Researcher: An arginine sits on one of the strands of our target, Curlin from Dothideomycetes, at a site made of strands, helices and loops.

The target sequence is: MKTAIIFTTLLAAFVAANPVKVEQRQTRKLSIPSPSIVAHLLGTTRVLLARDDNDTAVQANIPADGSRVSIRNNFGNLGNPVQANRGNIVSGSGSCRVFRDAGATQQVGGTLNSNGNSVSFGGLVNLNNGVIICQ

The starting minibinder, 76 residues long, is: DSEVKNMSDEEFEKIILRIFIKYIKEIRKVMMNSNNVKVTAKSKEHEKAQKKLEKEIRKVLKKFFKELEELLDARQ

A model of the two together, with the target as the first chain:
């Protein structure tokens, strides 16, 4: 979900809040939406994956469009190979599922929900070929 | 000001689109720079990284809306 979707989202928010016919207004001061509202409108969920045994975690913004997103490409600062024992949603709406394989057939742990609760993977899992899917 | 006041709606929309595209590019850069951010596993550090992202987005939004306000005011 590329530049066109981001553009359409921002344009829709601007038009809804600020009509194009400006001669109908006596004074104009636009309301600036909060950063969290903008992140939500951009359709992303911010996810944290953690490796507790070395006190390391990585955060990344994941599109909430159902696409398969490479964990290595987005959470590579966890290490090589990329490993984690838990995850949670830090901000945004929706839910995410973490898979240890590129085909998204071997889910680890339960679904990550926007309630912020940490989800255990049942130990340290190698996610180097894994994907995350957020919706 | 008199140029903006007298332009057609189509010309005005093109200027607005140019501004939207400019700031969408800036927001994309901020989002990309916030990916793969390493923190400690402690919850206080997750909040710090999220607040940094929010601060950078807020800076871009302030510039974006200021430009839009100036353009809208010039059309009046």
């Amino acid at each position: 979900m590329k530049t066109a979707i981001i553009f359409t989202t921002l344009l829709a928010a601007f038009v809804a809040a600020n009509p194009v016919k400006v001669e109908q207004r006596q004074t104009r001061k636009l309301s600036i939406p909060s950063p969290s509202i903008v992140a939500h409108l951009l359709g992303t969920t911010r996810v944290l994956l953690a490796r507790d045994d070395n006190d390391t975690a990585v955060q990344a913004n994941i599109p909430a469009d159902g696409s398969r997103v490479s964990i290595r490409n987005n959470f590579g600062n966890l290490g090589n190979p990329v490993q984690a024992n838990r995850g949670n949603i830090v901000s945004g709406s929706g839910s995410c599922r973490v898979f240890r394989d590129a085909g998204a057939t071997q889910q680890v742990g339960g679904t990550l929900n926007s309630n912020g609760n940490s989800v255990s993977f049942g130990g340290l899992v190698n996610l180097n070929n894994g994907v995350i899917i957020c919706q | 000001d008199s140029e903006v006041k007298n332009m057609s709606d189509e010309e005005f929309e093109k200027i607005i689109l140019r501004i939207f595209i400019k700031y969408i590019k800036e927001i994309r850069k901020v989002m990309m720079n916030s990916n793969n951010v390493k923190v400690t596993a402690k919850s206080k550090e997750h909040e710090k990284a999220q607040k940094k992202l929010e601060k950078e987005i807020r800076k871009v939004l302030k510039k974006f809306f200021k430009e839009l306000e100036e353009l809208l005011d010039a059309r009046q």

How do they meet?

Modeller: The structures and outcomes here are all computed rather than measured, with each effect judged by comparing predicted interfaces. The binder's helix 2 lies against target I6, F7, L10 and L11, and its end reaches that arginine, target R46. The following loop pairs backbone to backbone with target D55, A57 and Q59. Helix 3 then runs past target R46 toward P35 and I32.

Researcher: The first trial makes the substitution S34H at the end of the binder's helix 2. What happens?

Modeller: Predicted binding is improved, and this becomes the running best. The serine hydrogen-bonds to target R46 and N61, whereas histidine keeps only the bond from its backbone to R46. The contacts don't explain the gain.

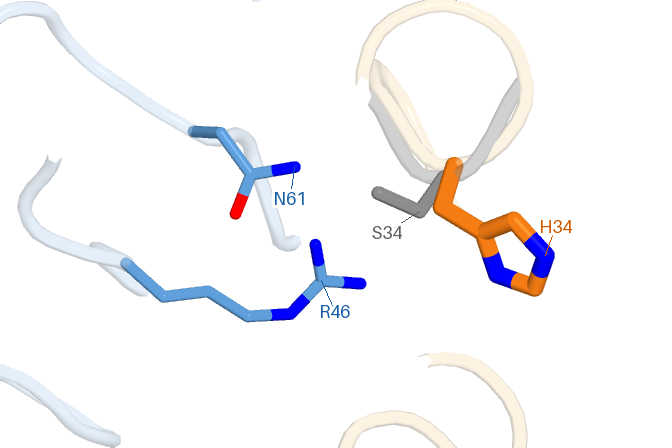
S34H beside target R46 and N61, with the old side chain gray, the new one orange and target residues blue. Here and below, any dashes link polar atoms that lie close in one sampled model; a bond that most other predictions lack is treated as absent in the text.

Researcher: What about F20G in helix 2, with H46A and E54D in helix 3?

Modeller: Predicted binding is essentially unchanged, so none is kept. Glycine gives up the ring's packing against target F7 and L11. Alanine loses target L48 but retains its backbone bond to Q59, and aspartate still rests on target P35. Both binder rings may be dispensable, though a new backbone bond between binder N36 and target N74 could be compensating.

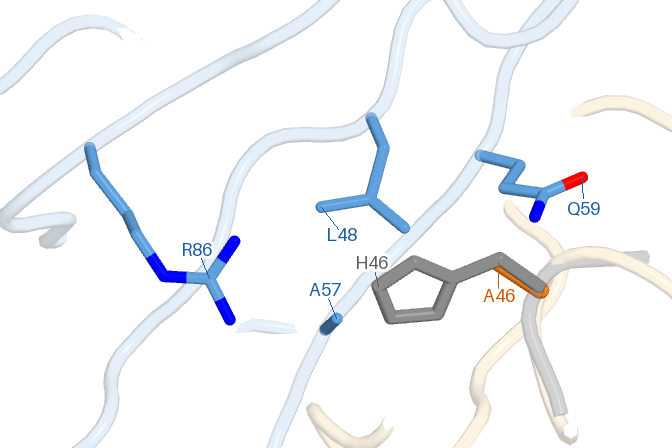
H46A with target L48, A57, Q59 and R86.

Researcher: And R58Q, F65L and L72Y, all in helix 3?

Modeller: That comes out level with the running best, which stays. Glutamine only grazes target P35, where arginine packed. Leucine keeps most of the phenylalanine's partners but loses target P33, and the tyrosine finds no lasting contact. These small losses appear tolerable together.

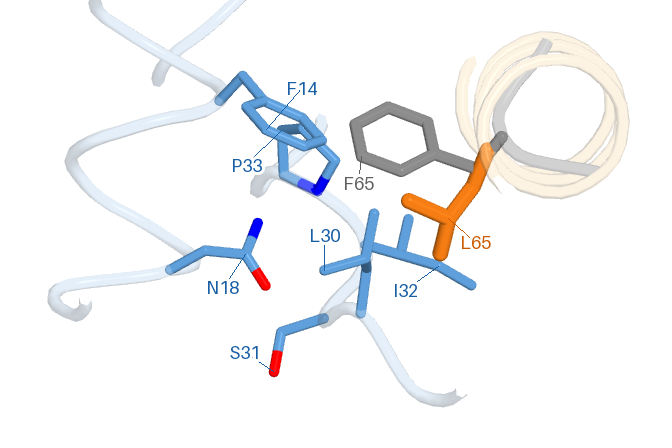
F65L among target F14, L30, S31, I32 and P33.

Researcher: How does A41G in the loop fare alongside K62P and F64M in helix 3?

Modeller: It comes out behind in the prediction. Glycine preserves the backbone bonds to target D55 and R86 but stops packing against D55, and methionine loses the ring's contact with target L10. Proline still touches target I32, yet it lacks the backbone hydrogen that a helix uses. Any of these could contribute.

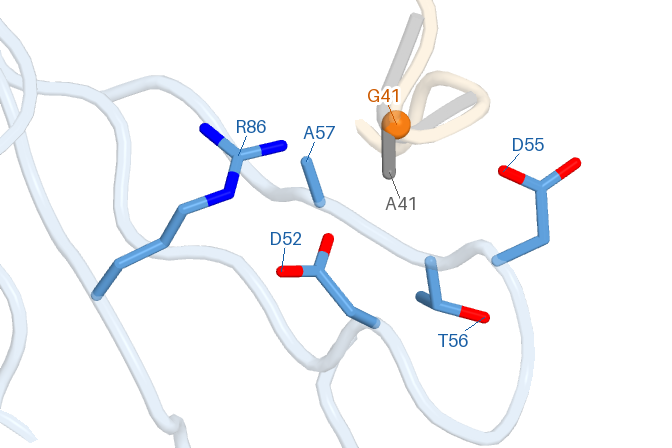
A41G near target D55, A57 and R86.

Researcher: Suppose the substitutions are F20Q, H46A and, in helix 3, L53Q.

Modeller: That design comes out ahead in the prediction and becomes the running best. Binder Q20 trades the ring's contact with target F7 for hydrogen bonds to T8 and the backbone of L11. Binder Q53 hydrogen-bonds to target R46 and N61, where leucine simply lay against R46. Binder A46 again keeps its backbone bond. Glutamine's amide plausibly satisfies polar groups that the hydrocarbon side chains cannot, but this trial doesn't separate the contributions.

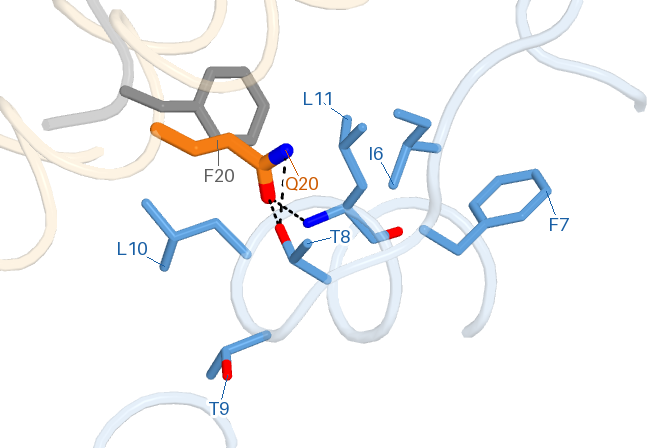
F20Q alongside target F7, T8, L10 and L11.

Researcher: What does N36G do on its own in the loop?

Modeller: It leaves predicted binding about the same and isn't adopted. The asparagine nestles against target N74, F75 and N77 and bonds to the backbone of G76 and N77. Glycine loses those contacts but keeps its backbone bonds to target Q59 and N77, suggesting that the main chain does the important work.

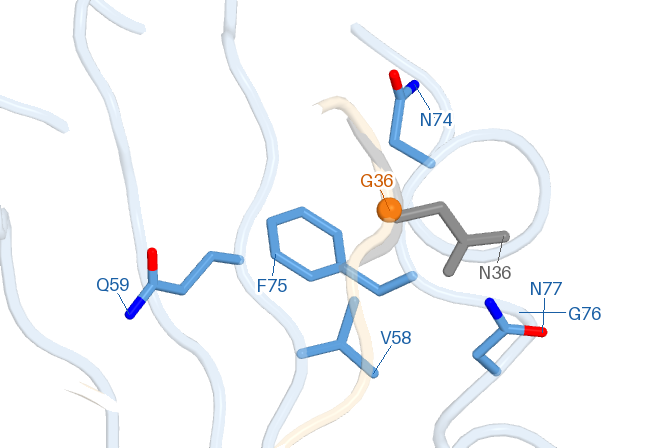
N36G with target Q59, N74, F75, G76 and N77.

Researcher: And N36Y, combined with A49P, R58N and F64L in helix 3?

Modeller: Predicted binding is greatly reduced. Tyrosine retains the main-chain bonds but loses asparagine's side-chain bonds. Binder N58 and L64 now only brush target P35 and L10, respectively, and binder Q20 loses its bond to target L11. A bulky ring in the loop or a proline in the helix could be disruptive, but neither is isolated.

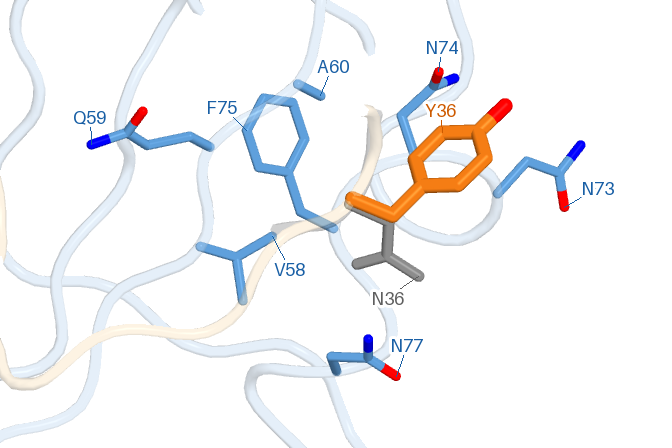
N36Y beside target Q59, N74, F75 and N77.

Researcher: How about L17Y in helix 2?

Modeller: The prediction hardly moves, so leucine stays. Tyrosine reaches target F7, where leucine merely skimmed T8. Meanwhile binder Q20 loses packing against target T8, and binder K38 against target V58, so the changes may cancel.

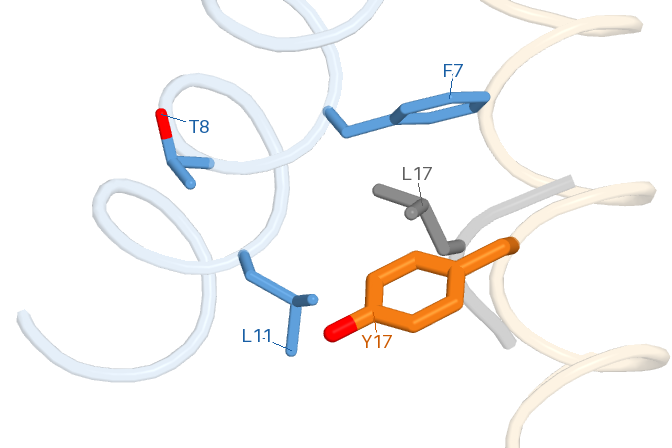
L17Y near target F7, T8 and L11.

Researcher: What comes of A41L in the loop?

Modeller: Predicted binding is unchanged, and the running best stands. Alanine packs only against target D55, while leucine also covers target A50, D52, T56 and A57 and keeps the backbone pairing. There seems to be room for a larger side chain, though filling it brings no clear benefit here.

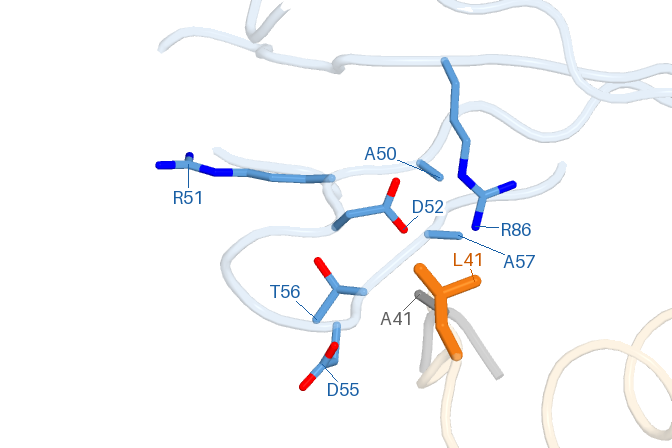
A41L among target A50, D52, D55, T56 and A57.

Researcher: Take A41H with A49E and Q50N.

Modeller: This trial falls behind in the prediction. Histidine adds a side-chain hydrogen bond to target D55, glutamate forms a salt bridge with target R46 that alanine could not, and asparagine bonds to target S91 while staying against V90. These look favorable and don't account for the loss. In general, new polar contacts must repay the cost of shedding water.

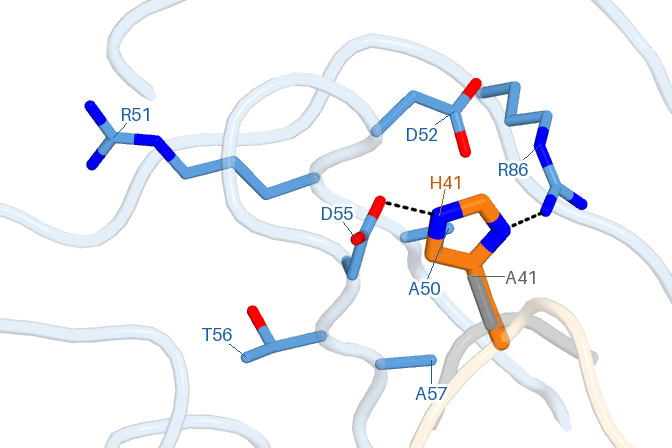
A41H with target D52, D55, T56 and R86.

Researcher: What happens with F12W, V37A, Q50G and L61F, spread across both helices and the loop?

Modeller: Predicted binding is reduced. Binder position 12 remains off the interface, and A37 still pairs with target Q59. Glycine gives up packing against target V90 and S91 and may loosen helix 3, while phenylalanine exchanges target I32 for L10. Binder Q20 also loses its bonds to target T8 and L11, so the cause could lie in several places.

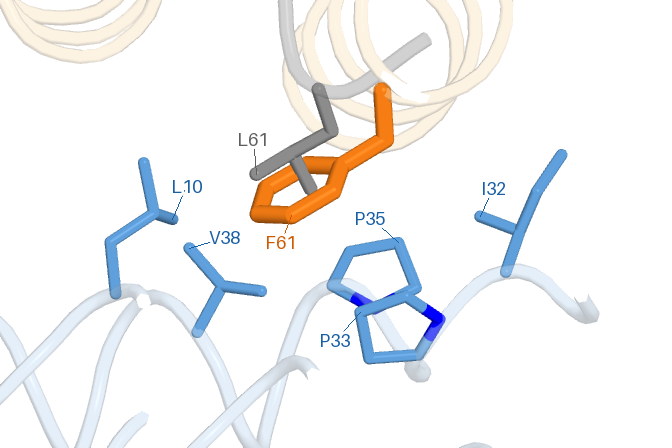
L61F among target L10, I32 and V38.

Researcher: And T40S in the loop, with Q50N, E54D and F65Y?

Modeller: Predicted binding is improved, and all four are carried forward. Tyrosine keeps phenylalanine's packing against target F14, I32 and P33 and adds hydrogen bonds to the backbone of L10 and F14, a natural use of its hydroxyl. Serine bonds to target D55, which threonine scarcely reached. Asparagine bonds to target S91, and aspartate stays on P35. The added bonds may explain the gain, but the credit belongs to the group.

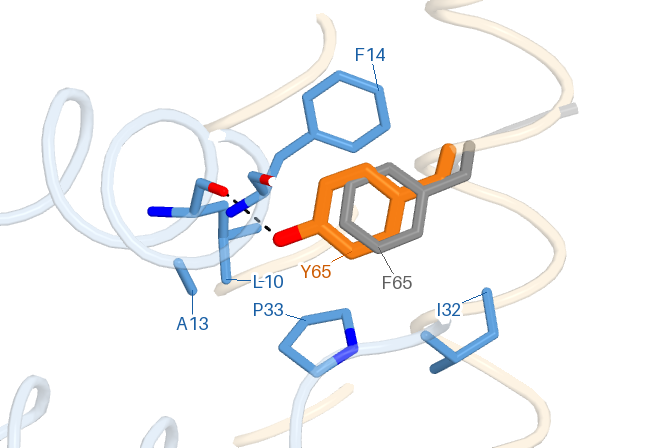
F65Y with target L10, F14, I32 and P33.

Researcher: What does R58W do in helix 3?

Modeller: It ties with the running best in the prediction and is left out. Arginine rests on target P35, and tryptophan extends over target I32 and S34 as well. Covering more of this surface apparently adds little.

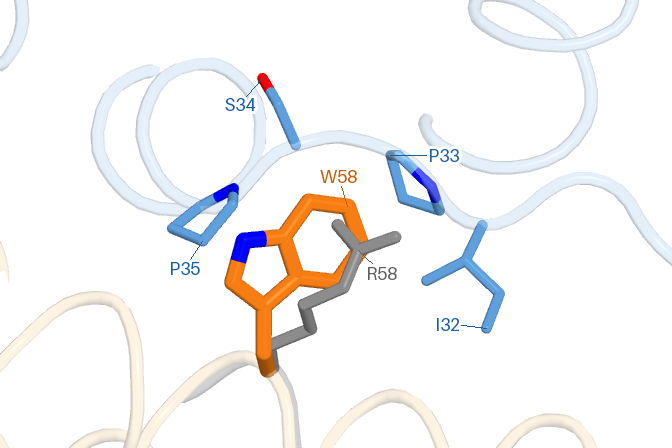
R58W beside target I32, S34 and P35.

Researcher: How do A41V, A49V and L61Q fare?

Modeller: Together they reduce predicted binding. Binder V41 keeps the backbone pairing and adds target T56, while V49 remains at the fringe. Glutamine bonds to the backbone of target P33 but loses leucine's contact with target V38. A polar amide may suit that hydrophobic patch poorly, although valine's low helix preference at binder position 49 could matter too.

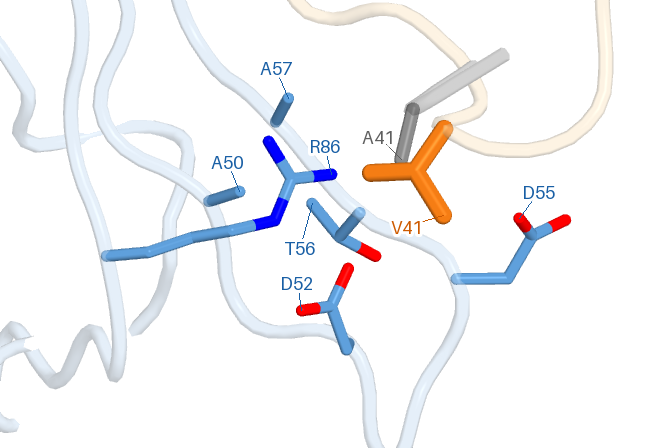
A41V near target D55, T56 and R86.

Researcher: What about Q53I alone?

Modeller: It comes out behind in the prediction. Isoleucine still lies against target R46 but cannot make glutamine's hydrogen bonds to R46 and N61. As a lone substitution, it supports the inference that those bonds matter, and it fits the earlier gain when L53Q arrived with other changes.

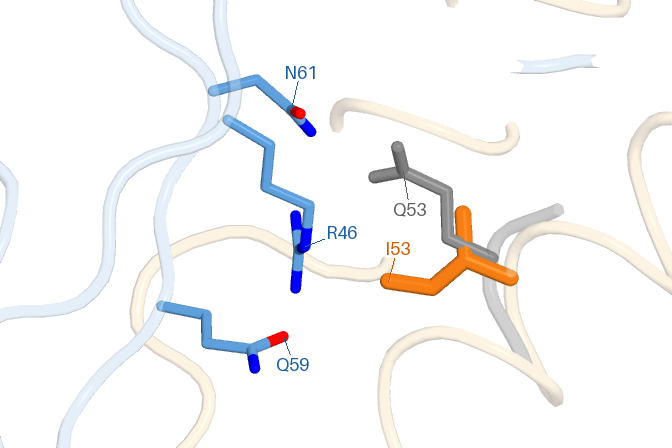
Q53I with target R46, Q59 and N61.

Researcher: And I16V in helix 2?

Modeller: No real change is predicted, so isoleucine remains. Either side chain makes only glancing contact with target L11, which probably explains why trimming it matters so little.

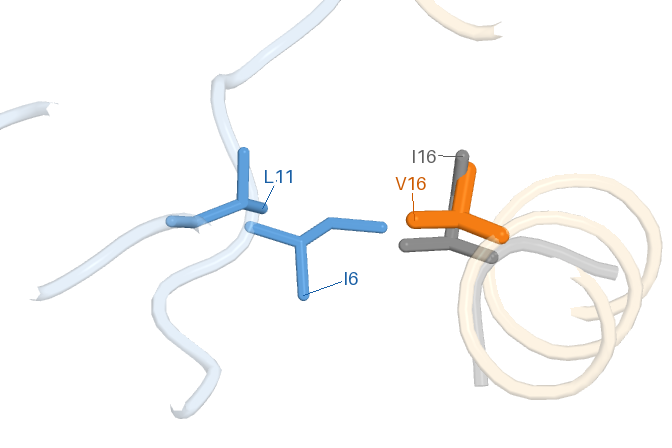
I16V near target I6 and L11.

Researcher: What follows from K38P and A41L in the loop, plus A49E?

Modeller: The combination comes out ahead in the prediction and is the new running best. Proline sits against target N77, where lysine touched T56, and may stiffen the loop. Leucine spreads over target D52, D55, T56 and A57, and binder K42 gains a salt bridge to D55. Glutamate hardly reaches target R46 this time, and binder V37 and S40 lose their bonds to the target. A41L alone was neutral on an earlier design, so the gain may depend on its companions or the changed background.

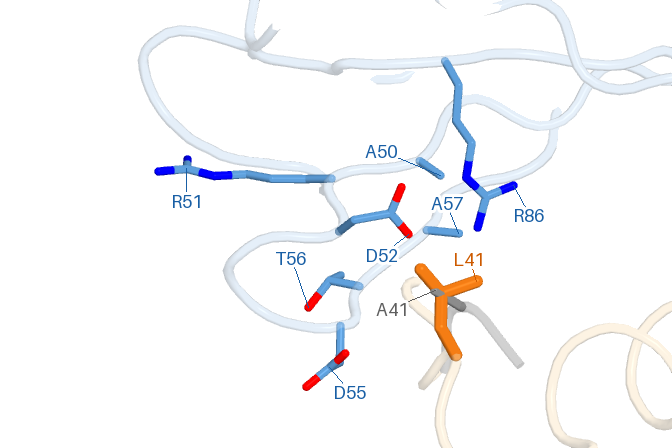
A41L alongside target D52, D55, T56 and A57.

Researcher: Consider R28K in helix 2, with N36G and R58Y.

Modeller: Predicted binding holds steady, and none is retained. Lysine loses arginine's faint contact with target L42, and tyrosine lies on target I32 instead of P35. Glycine again sheds the side-chain contacts while preserving backbone bonds to target Q59 and N77, consistent with its neutral result alone.

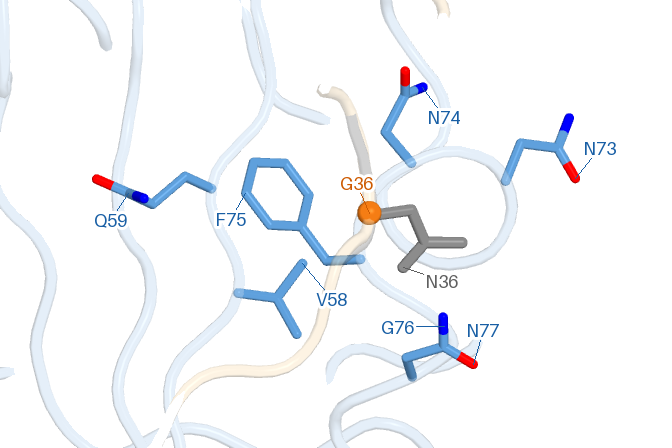
N36G beside target V58, Q59, N74 and N77.

Researcher: And Y23F in helix 2, with N36L and N50M?

Modeller: That falls far behind in the prediction. The variant cannot be placed reliably on the target, so its contacts are unknown. Beforehand, binder Y23 grazes target L10, binder N36 bonds to the backbone of target G76 and N77, and binder N50 bonds to target R46 and Q59. Each substitution removes a polar group, but no single one can be blamed.

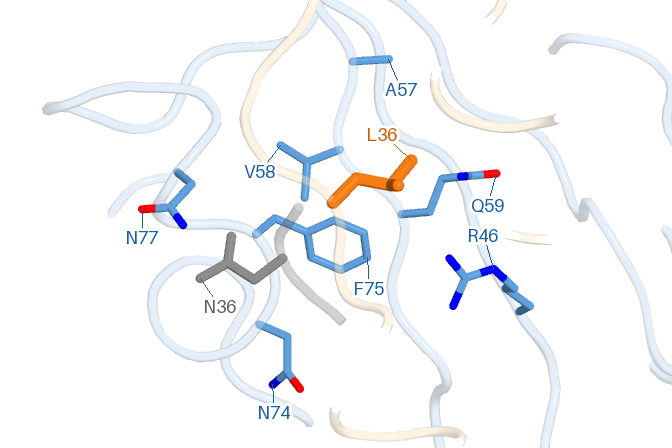
N36L laid onto the earlier design's pose, with target V58, Q59, N74, F75 and N77.

Researcher: Which design is best overall?

Modeller: The one completed by K38P, A41L and A49E, which also carries F20Q, S34H, T40S, H46A, Q50N, L53Q, E54D and F65Y. Its predicted binding is greatly improved over the start, and its interface is modelled with confidence.

Its sequence is: DSEVKNMSDEEFEKIILRIQIKYIKEIRKVMMNHNNVPVSLKSKEAEKENKKQDKEIRKVLKKFYKELEELLDARQ

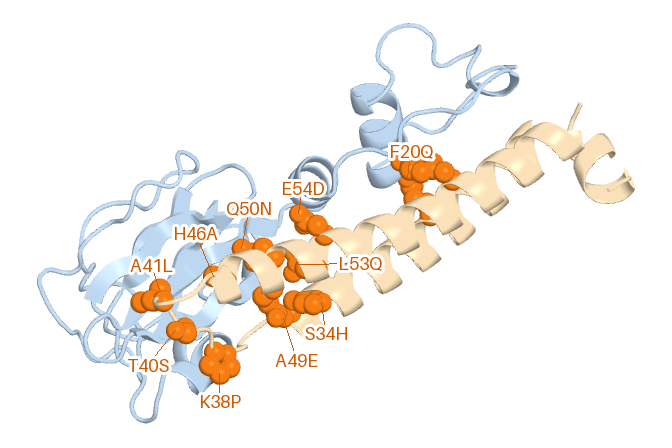
The whole final complex, with the target pale blue, the binder pale orange and side chains that differ from the start as orange spheres.

Researcher: So what does this target want from a binder?

Modeller: The predictions favor a loop whose backbone pairs with the target strand, joining binder positions 36, 39 and 41 to target Q59, A57 and D55. Proline at 38 and leucine at 41 suit that loop as part of a combination. Single substitutions support histidine over serine at binder position 34, and a glutamine at 53 that can bond to target R46 and N61. With less certainty, the predictions favor binder Q20 and Y65, which combine packing with bonds to the target backbone around L10, and hydrophobic side chains at binder 61 and 64, facing target V38 and L10.

The changes to be wary of are a hydrophobic residue at binder position 53 and, from grouped trials only, proline or glycine within helix 3, glutamine or phenylalanine at 61, and bulky replacements at 36, where asparagine or glycine serves. Extra bulk alone at binder 17, 41 or 58 brings no predicted advantage.